Nanobody substitutions against a bacterial NIPSNAP domain-containing protein

A tyrosine on the target's first strand marked the site on this bacterial NIPSNAP domain-containing protein, where a sheet lay beside a helix. The structures and outcomes described here came from a structural model and are plausible but untested predictions.

Target sequence: MKRKMYATVRRYEGVLDPEDAAKKVDKIFVPLVSALPGFVEYYWISLGGGSMMSITIFKTLSDAVVANEKSRTWVNEHMNLGLAPSIRIEAGQIVAYKGT

Starting nanobody: QVQLQESGGGLVQAGGSLRLSCAASGTSYRIDIMGWYRQAPGKERELVAGILRDGSADYADSVKSRFTISRDNAKNTVYLQMNSLKPEDTAVYYCAAQIFYPRDAKYWGQGTQVTVSS

Predicted structure:
């Protein structure tokens, strides 16, 4: 039975220290977001030249909405990732996929 | 200044129906996610239904099959059709809009009272 899943894609530009950003995402943000209800997967993607992208996948639209609210709060209160705000956010239902 | 205005609340007998509407104004940016929340006295606000721009929707288990969310993107308006209403649906219903660009922000309406009498 195929479950509905929802992806949020964020594009970042102007990341001054991509290696440091990746370390902070991996060690600090990933544990926080992965503990949220409905979490499926998270990717932090290097696009080169200070361009980065994240993909966040949750089981339901409701879980994704709540996760976005909690993630914003956590970044503001507990972690300074030193990242510029994302320049583009898109969200949608995953309508086809295959995992390994 | 983004403004959300709910309408359509009121008093209804159990088993009845209501249709809520919420129009967003004061923005030229696309509204990426719209939704309805509710808060009963003494309870936390809960998500009732959410809808993406393409019409993909999700519902709280307690209202699934009885409530239908829809949106009109040209009017920046979201609707909640509430059928087979129960006394436990009594709450203030709030409209919400998420606008991702240029700043990821969420906006709320003032709320509209729905009262379901037995």

Numbering runs sequentially along each chain, with no antibody scheme. Each candidate carried one substitution in the binder and was compared with the parent, the best design up to that point.

1. Q to E at position 98, in CDR3, replaced a glutamine that only grazed the target's N68. Predicted affinity was higher, and this candidate became the parent. E98 formed a salt bridge with R72 on the target's helix, probably giving an underused position a firm partner.

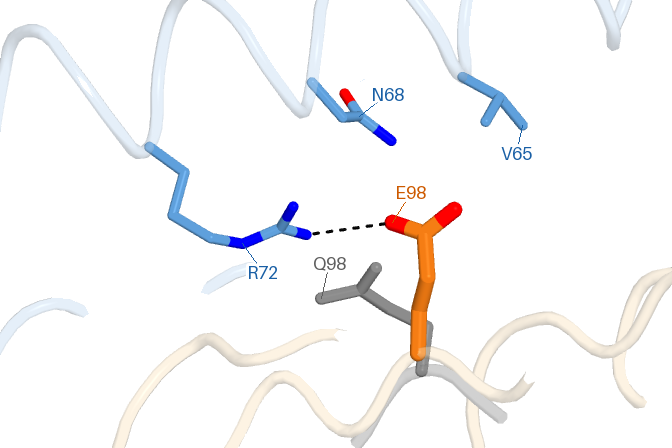
Q to E at position 98 beside the target's V65, N68 and R72, with the old side chain gray, the new one orange and target residues blue. These views use one predicted model apiece and draw its polar contacts as dashes; the text counts only contacts that most of the models share.

2. L to I at position 52, in CDR2, changed a leucine resting against the target's Y6, L61, G92 and Q93. The substitution was predicted to be tolerated without gain, so the parent stayed. Isoleucine reached only Y6 and L61, suggesting that hydrophobic contact there mattered most.

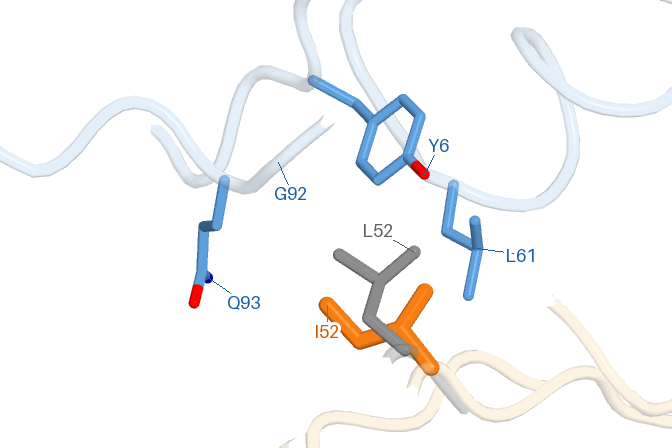
L to I at position 52, with the target's Y6, L61, G92 and Q93.

3. P to G at position 102 removed a CDR3 proline that brushed the target's P85. The candidate scored below the parent. Glycine made no lasting contact, and its flexibility may have loosened a loop that proline had held in shape.

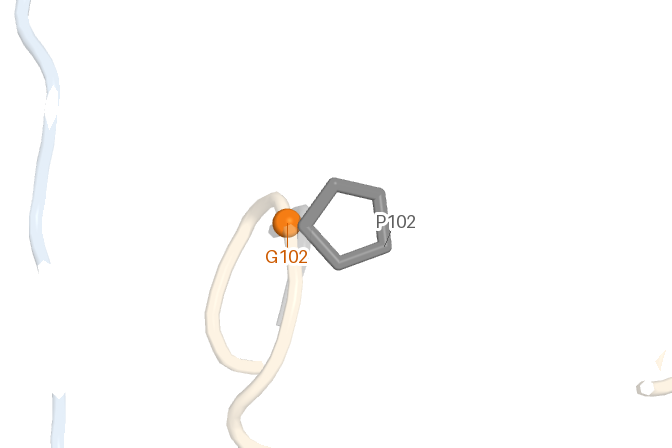
P to G at position 102, with no target residue near enough to draw.

4. P to I at position 102 exchanged the same lightly touching proline for a larger side chain. It underperformed in silico. Isoleucine found no stable partner either, and the binder shifted on the target. Both results suggested that proline contributed through backbone shape.

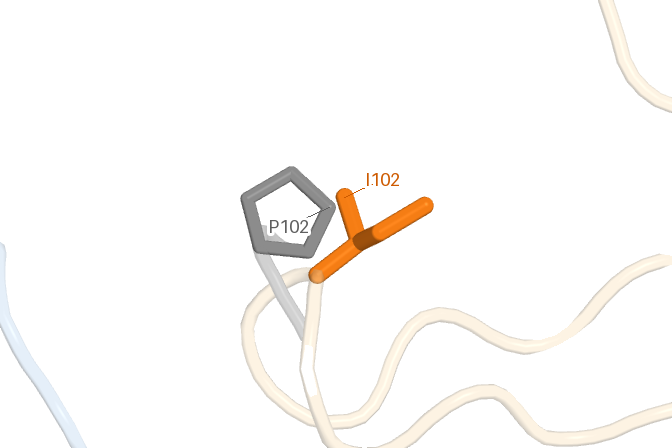
P to I at position 102, with no target residue in drawing range.

5. S to R at position 56, in CDR2, replaced a serine that touched and hydrogen-bonded to the target's Q93. This was expected to enhance affinity and was carried forward. Arginine lay along Q93 and reached V95, while the binder's R53 gained a salt bridge with the target's E90. The longer side chain probably helped by covering more surface.

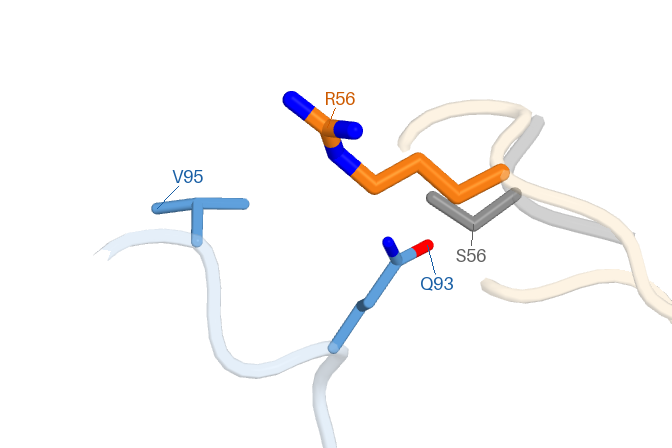
S to R at position 56, with the target's Q93 and V95.

6. F to G at position 100 stripped away a CDR3 ring that sat on the target's strand residues I89 and A91. Predicted affinity was much lower. Glycine made a backbone-to-backbone hydrogen bond with I89, which apparently could not repay the loss of hydrophobic cover.

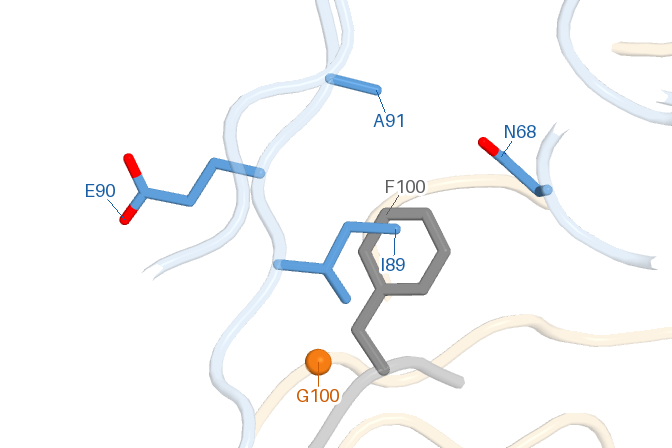
F to G at position 100, with the target's N68, I89, E90 and A91.

7. A to T at position 57, in CDR2, enlarged an alanine in faint contact with the target's K4 and Y6. The candidate scored level with the parent and was not kept. T57 made a backbone hydrogen bond to K4, but the binder's L52 lost touch with the target's L61, so the effects may have cancelled.

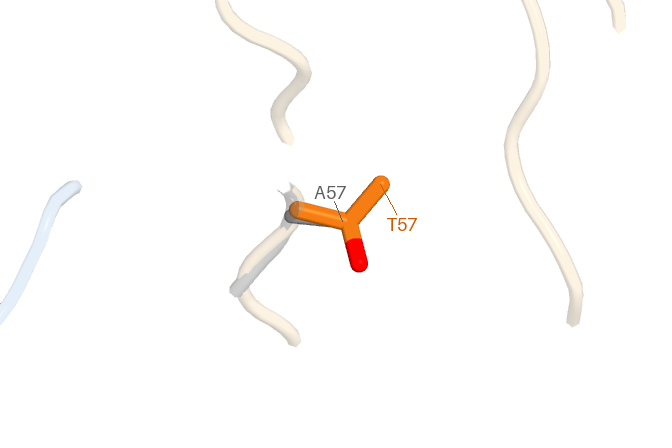
A to T at position 57, with no target residue close enough to show.

8. L took the ring's place over the target's I89 and A91 in the next substitution, F to L at position 100. It was predicted to be severely damaging. Leucine still touched both residues, so the contacts explained little; a broad, flat ring may simply have fitted the strand better.

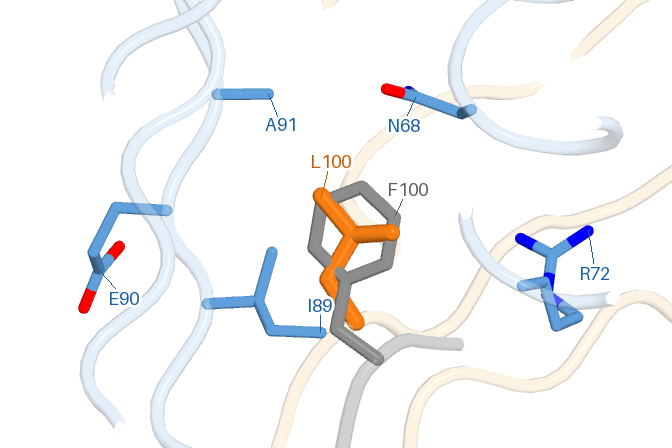
F to L at position 100, with the target's N68, R72, I89, E90 and A91.

9. F to V at position 100 put a short, branched residue where phenylalanine had covered the target's I89 and A91. The candidate scored far below the parent. Valine reached only I89, and although the binder's D32 and I33 picked up contacts with A91, they seemingly could not stand in for the ring.

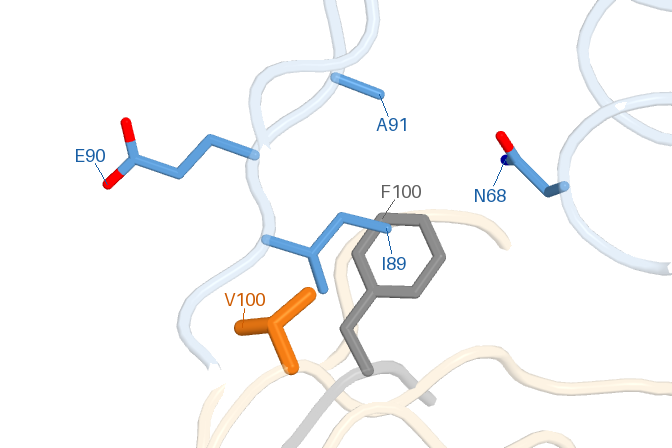
F to V at position 100, with the target's N68, I89, E90 and A91.

10. I to V at position 33, in CDR1, shortened an isoleucine lying against V65 on the target's helix. A large reduction in affinity was expected. Valine scarcely reached V65, and the binder's R53 lost its salt bridge with the target's E90. The full length of isoleucine was probably needed to fill this space.

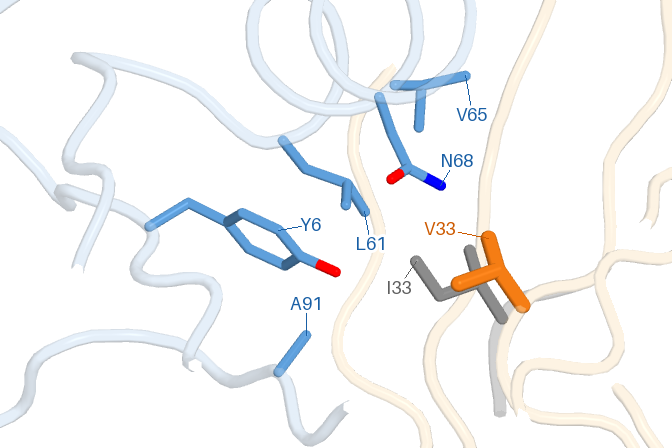
I to V at position 33, with the target's Y6, L61, V65, N68 and A91.

11. G to T at position 50, in CDR2, added a side chain where glycine had just skimmed the target's L61. Predicted affinity was lower. Threonine pressed against L61 and V65, but the binder's L52 came away from the target's G92 and Q93, as though the added bulk had wedged it off the strand.

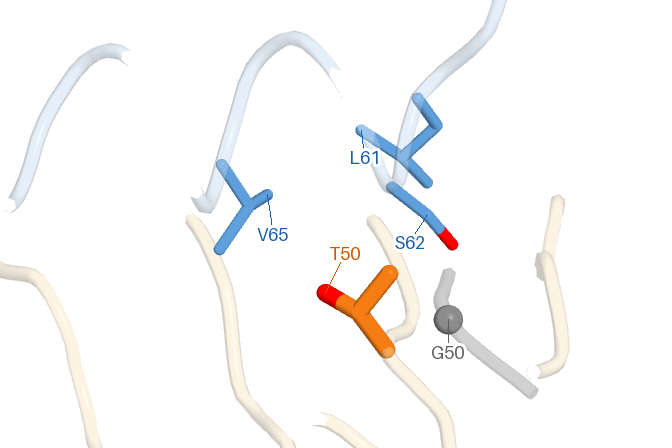
G to T at position 50, with the target's L61, S62 and V65.

12. E to I at position 98 replaced the glutamate that paired with the target's R72. This candidate outperformed the parent in silico and succeeded it. I98 settled on the target's V65, the binder's I33 moved from V65 to L61, and its D104 gained a hydrogen bond to the target's N68. Both substitutions here had made a firmer contact than glutamine, but covering the hydrophobic face of the helix was apparently worth more than the salt bridge.

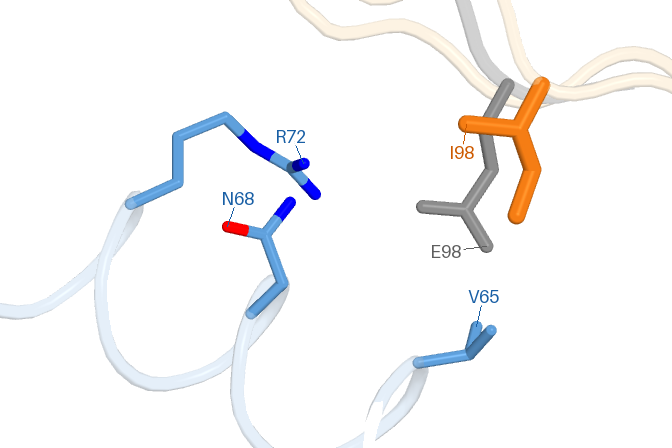
E to I at position 98, with the target's V65, N68 and R72.

13. L to N at position 52 introduced an amide where leucine met the target's Y6, L61, G92 and Q93. The candidate fell far below the parent in silico, and the model could not place it reliably. Since isoleucine had been tolerated, the likely problem was a polar group against a hydrophobic patch.

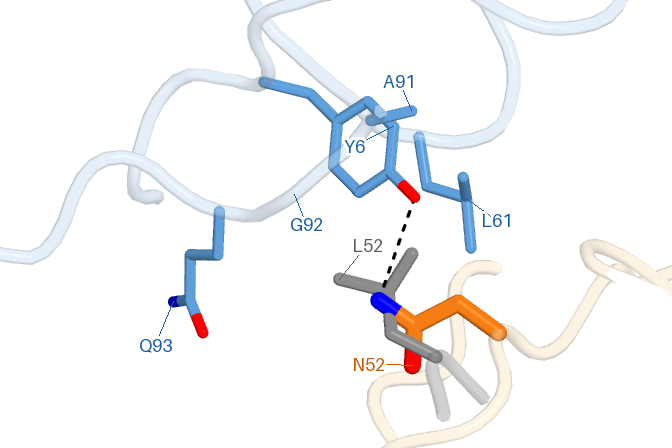
L to N at position 52, with the target's Y6, L61, A91, G92 and Q93.

14. D to N at position 58, in CDR2, neutralized an aspartate that touched the target's Y6 and L61 and hydrogen-bonded to the L61 backbone. Predicted affinity dropped sharply, and no dependable binding arrangement emerged. Backbone NH groups at the start of a helix favor a negatively charged acceptor, which may be why the similarly shaped amide fell short.

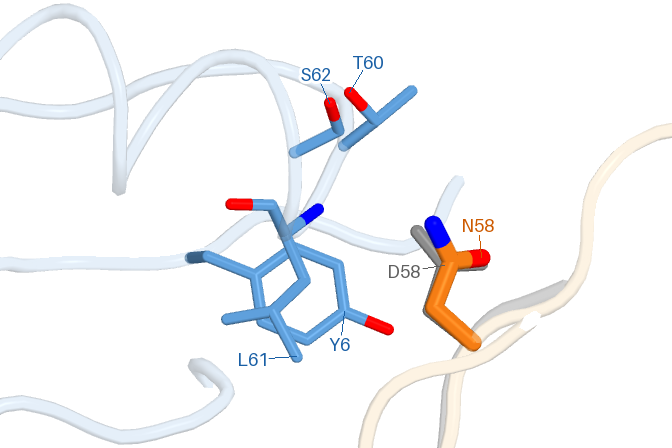
D to N at position 58, overlaid on the parent's pose, with the target's Y6, T60, L61 and S62.

15. I to D at position 33 brought a charge to the residue that now rested on the target's L61. The model predicted heavy damage and left the binder's placement uncertain. Burying a carboxylate among hydrophobic residues is costly, and aspartate, like valine, probably also lacked the necessary bulk.

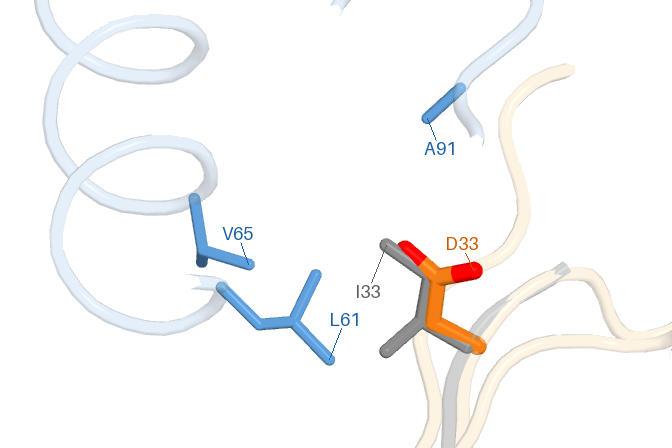
I to D at position 33, overlaid on the parent's pose, with the target's L61, V65 and A91.

16. D to V at position 58 exchanged the aspartate beside the target's Y6 and L61 for a hydrophobic residue. This was expected to reduce affinity greatly, and no trustworthy pose was found. Valine's side chain could not accept a hydrogen bond from the L61 backbone; together with the asparagine result, this pointed to a need for the carboxylate.

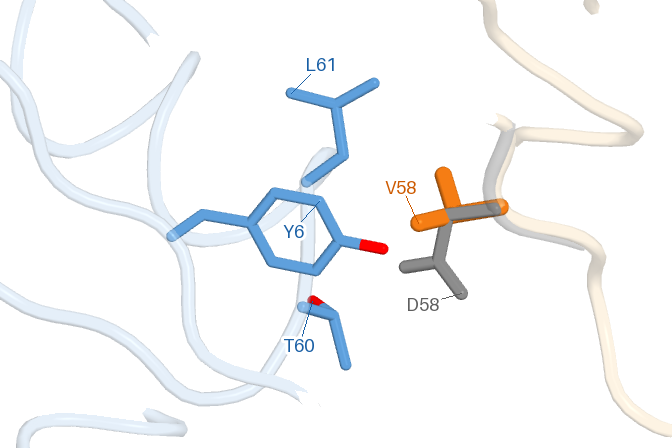
D to V at position 58, overlaid on the parent's pose, with the target's Y6, T60 and L61.

17. Y to S at position 101, in CDR3, removed a ring that leaned on the target's R88. The candidate scored below the parent. Serine held no steady contact, and the binder's R53 regained its salt bridge with the target's E90, apparently too little to offset the lost contact between ring and arginine.

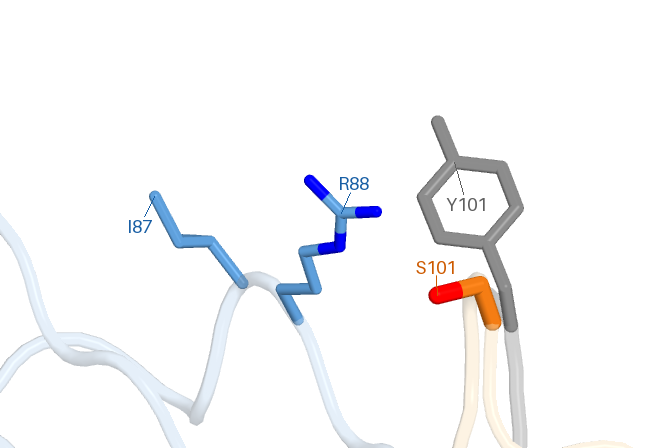
Y to S at position 101, with the target's I87 and R88.

Candidate 12 was the best design overall, with a confidently modelled interface and a predicted affinity far above that of the start. It carried S to R at position 56 and Q to I at position 98, the latter reached by way of glutamate.

Final nanobody: QVQLQESGGGLVQAGGSLRLSCAASGTSYRIDIMGWYRQAPGKERELVAGILRDGRADYADSVKSRFTISRDNAKNTVYLQMNSLKPEDTAVYYCAAIIFYPRDAKYWGQGTQVTVSS

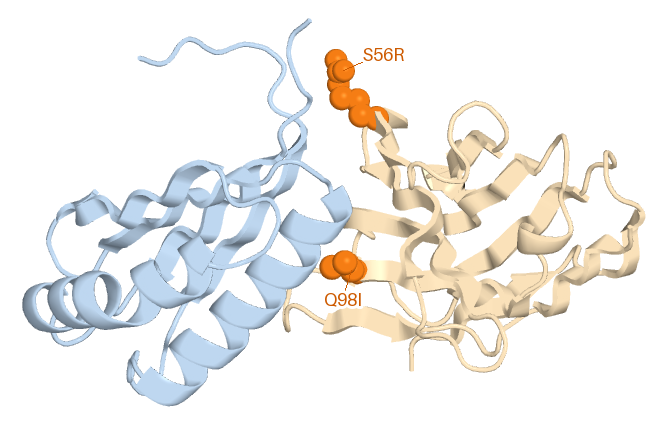
The whole final complex, with the target pale blue, the binder pale orange and side chains that differ from the start as orange spheres.

The predictions favored close hydrophobic cover of the target's sheet and helix. In the binder, this meant phenylalanine at 100 over the target's I89 and A91, isoleucine at 33 and 98 against L61 and V65, and leucine or isoleucine at 52 on Y6 and L61. Around that core, they favored aspartate at 58 for the target's L61 backbone, a long arginine at 56 along Q93 and V95, tyrosine at 101 against R88, and proline at 102. The binder's D104 formed salt bridges with the target's R10 and R72, and its K106 and R30 paired with the target's E69 and E90, though none of these binder positions was varied. The predictions argued against smaller side chains at 33, 100 and 101, polar ones at 33 and 52, added bulk at 50, and giving up the proline at 102 or the negative charge at 58.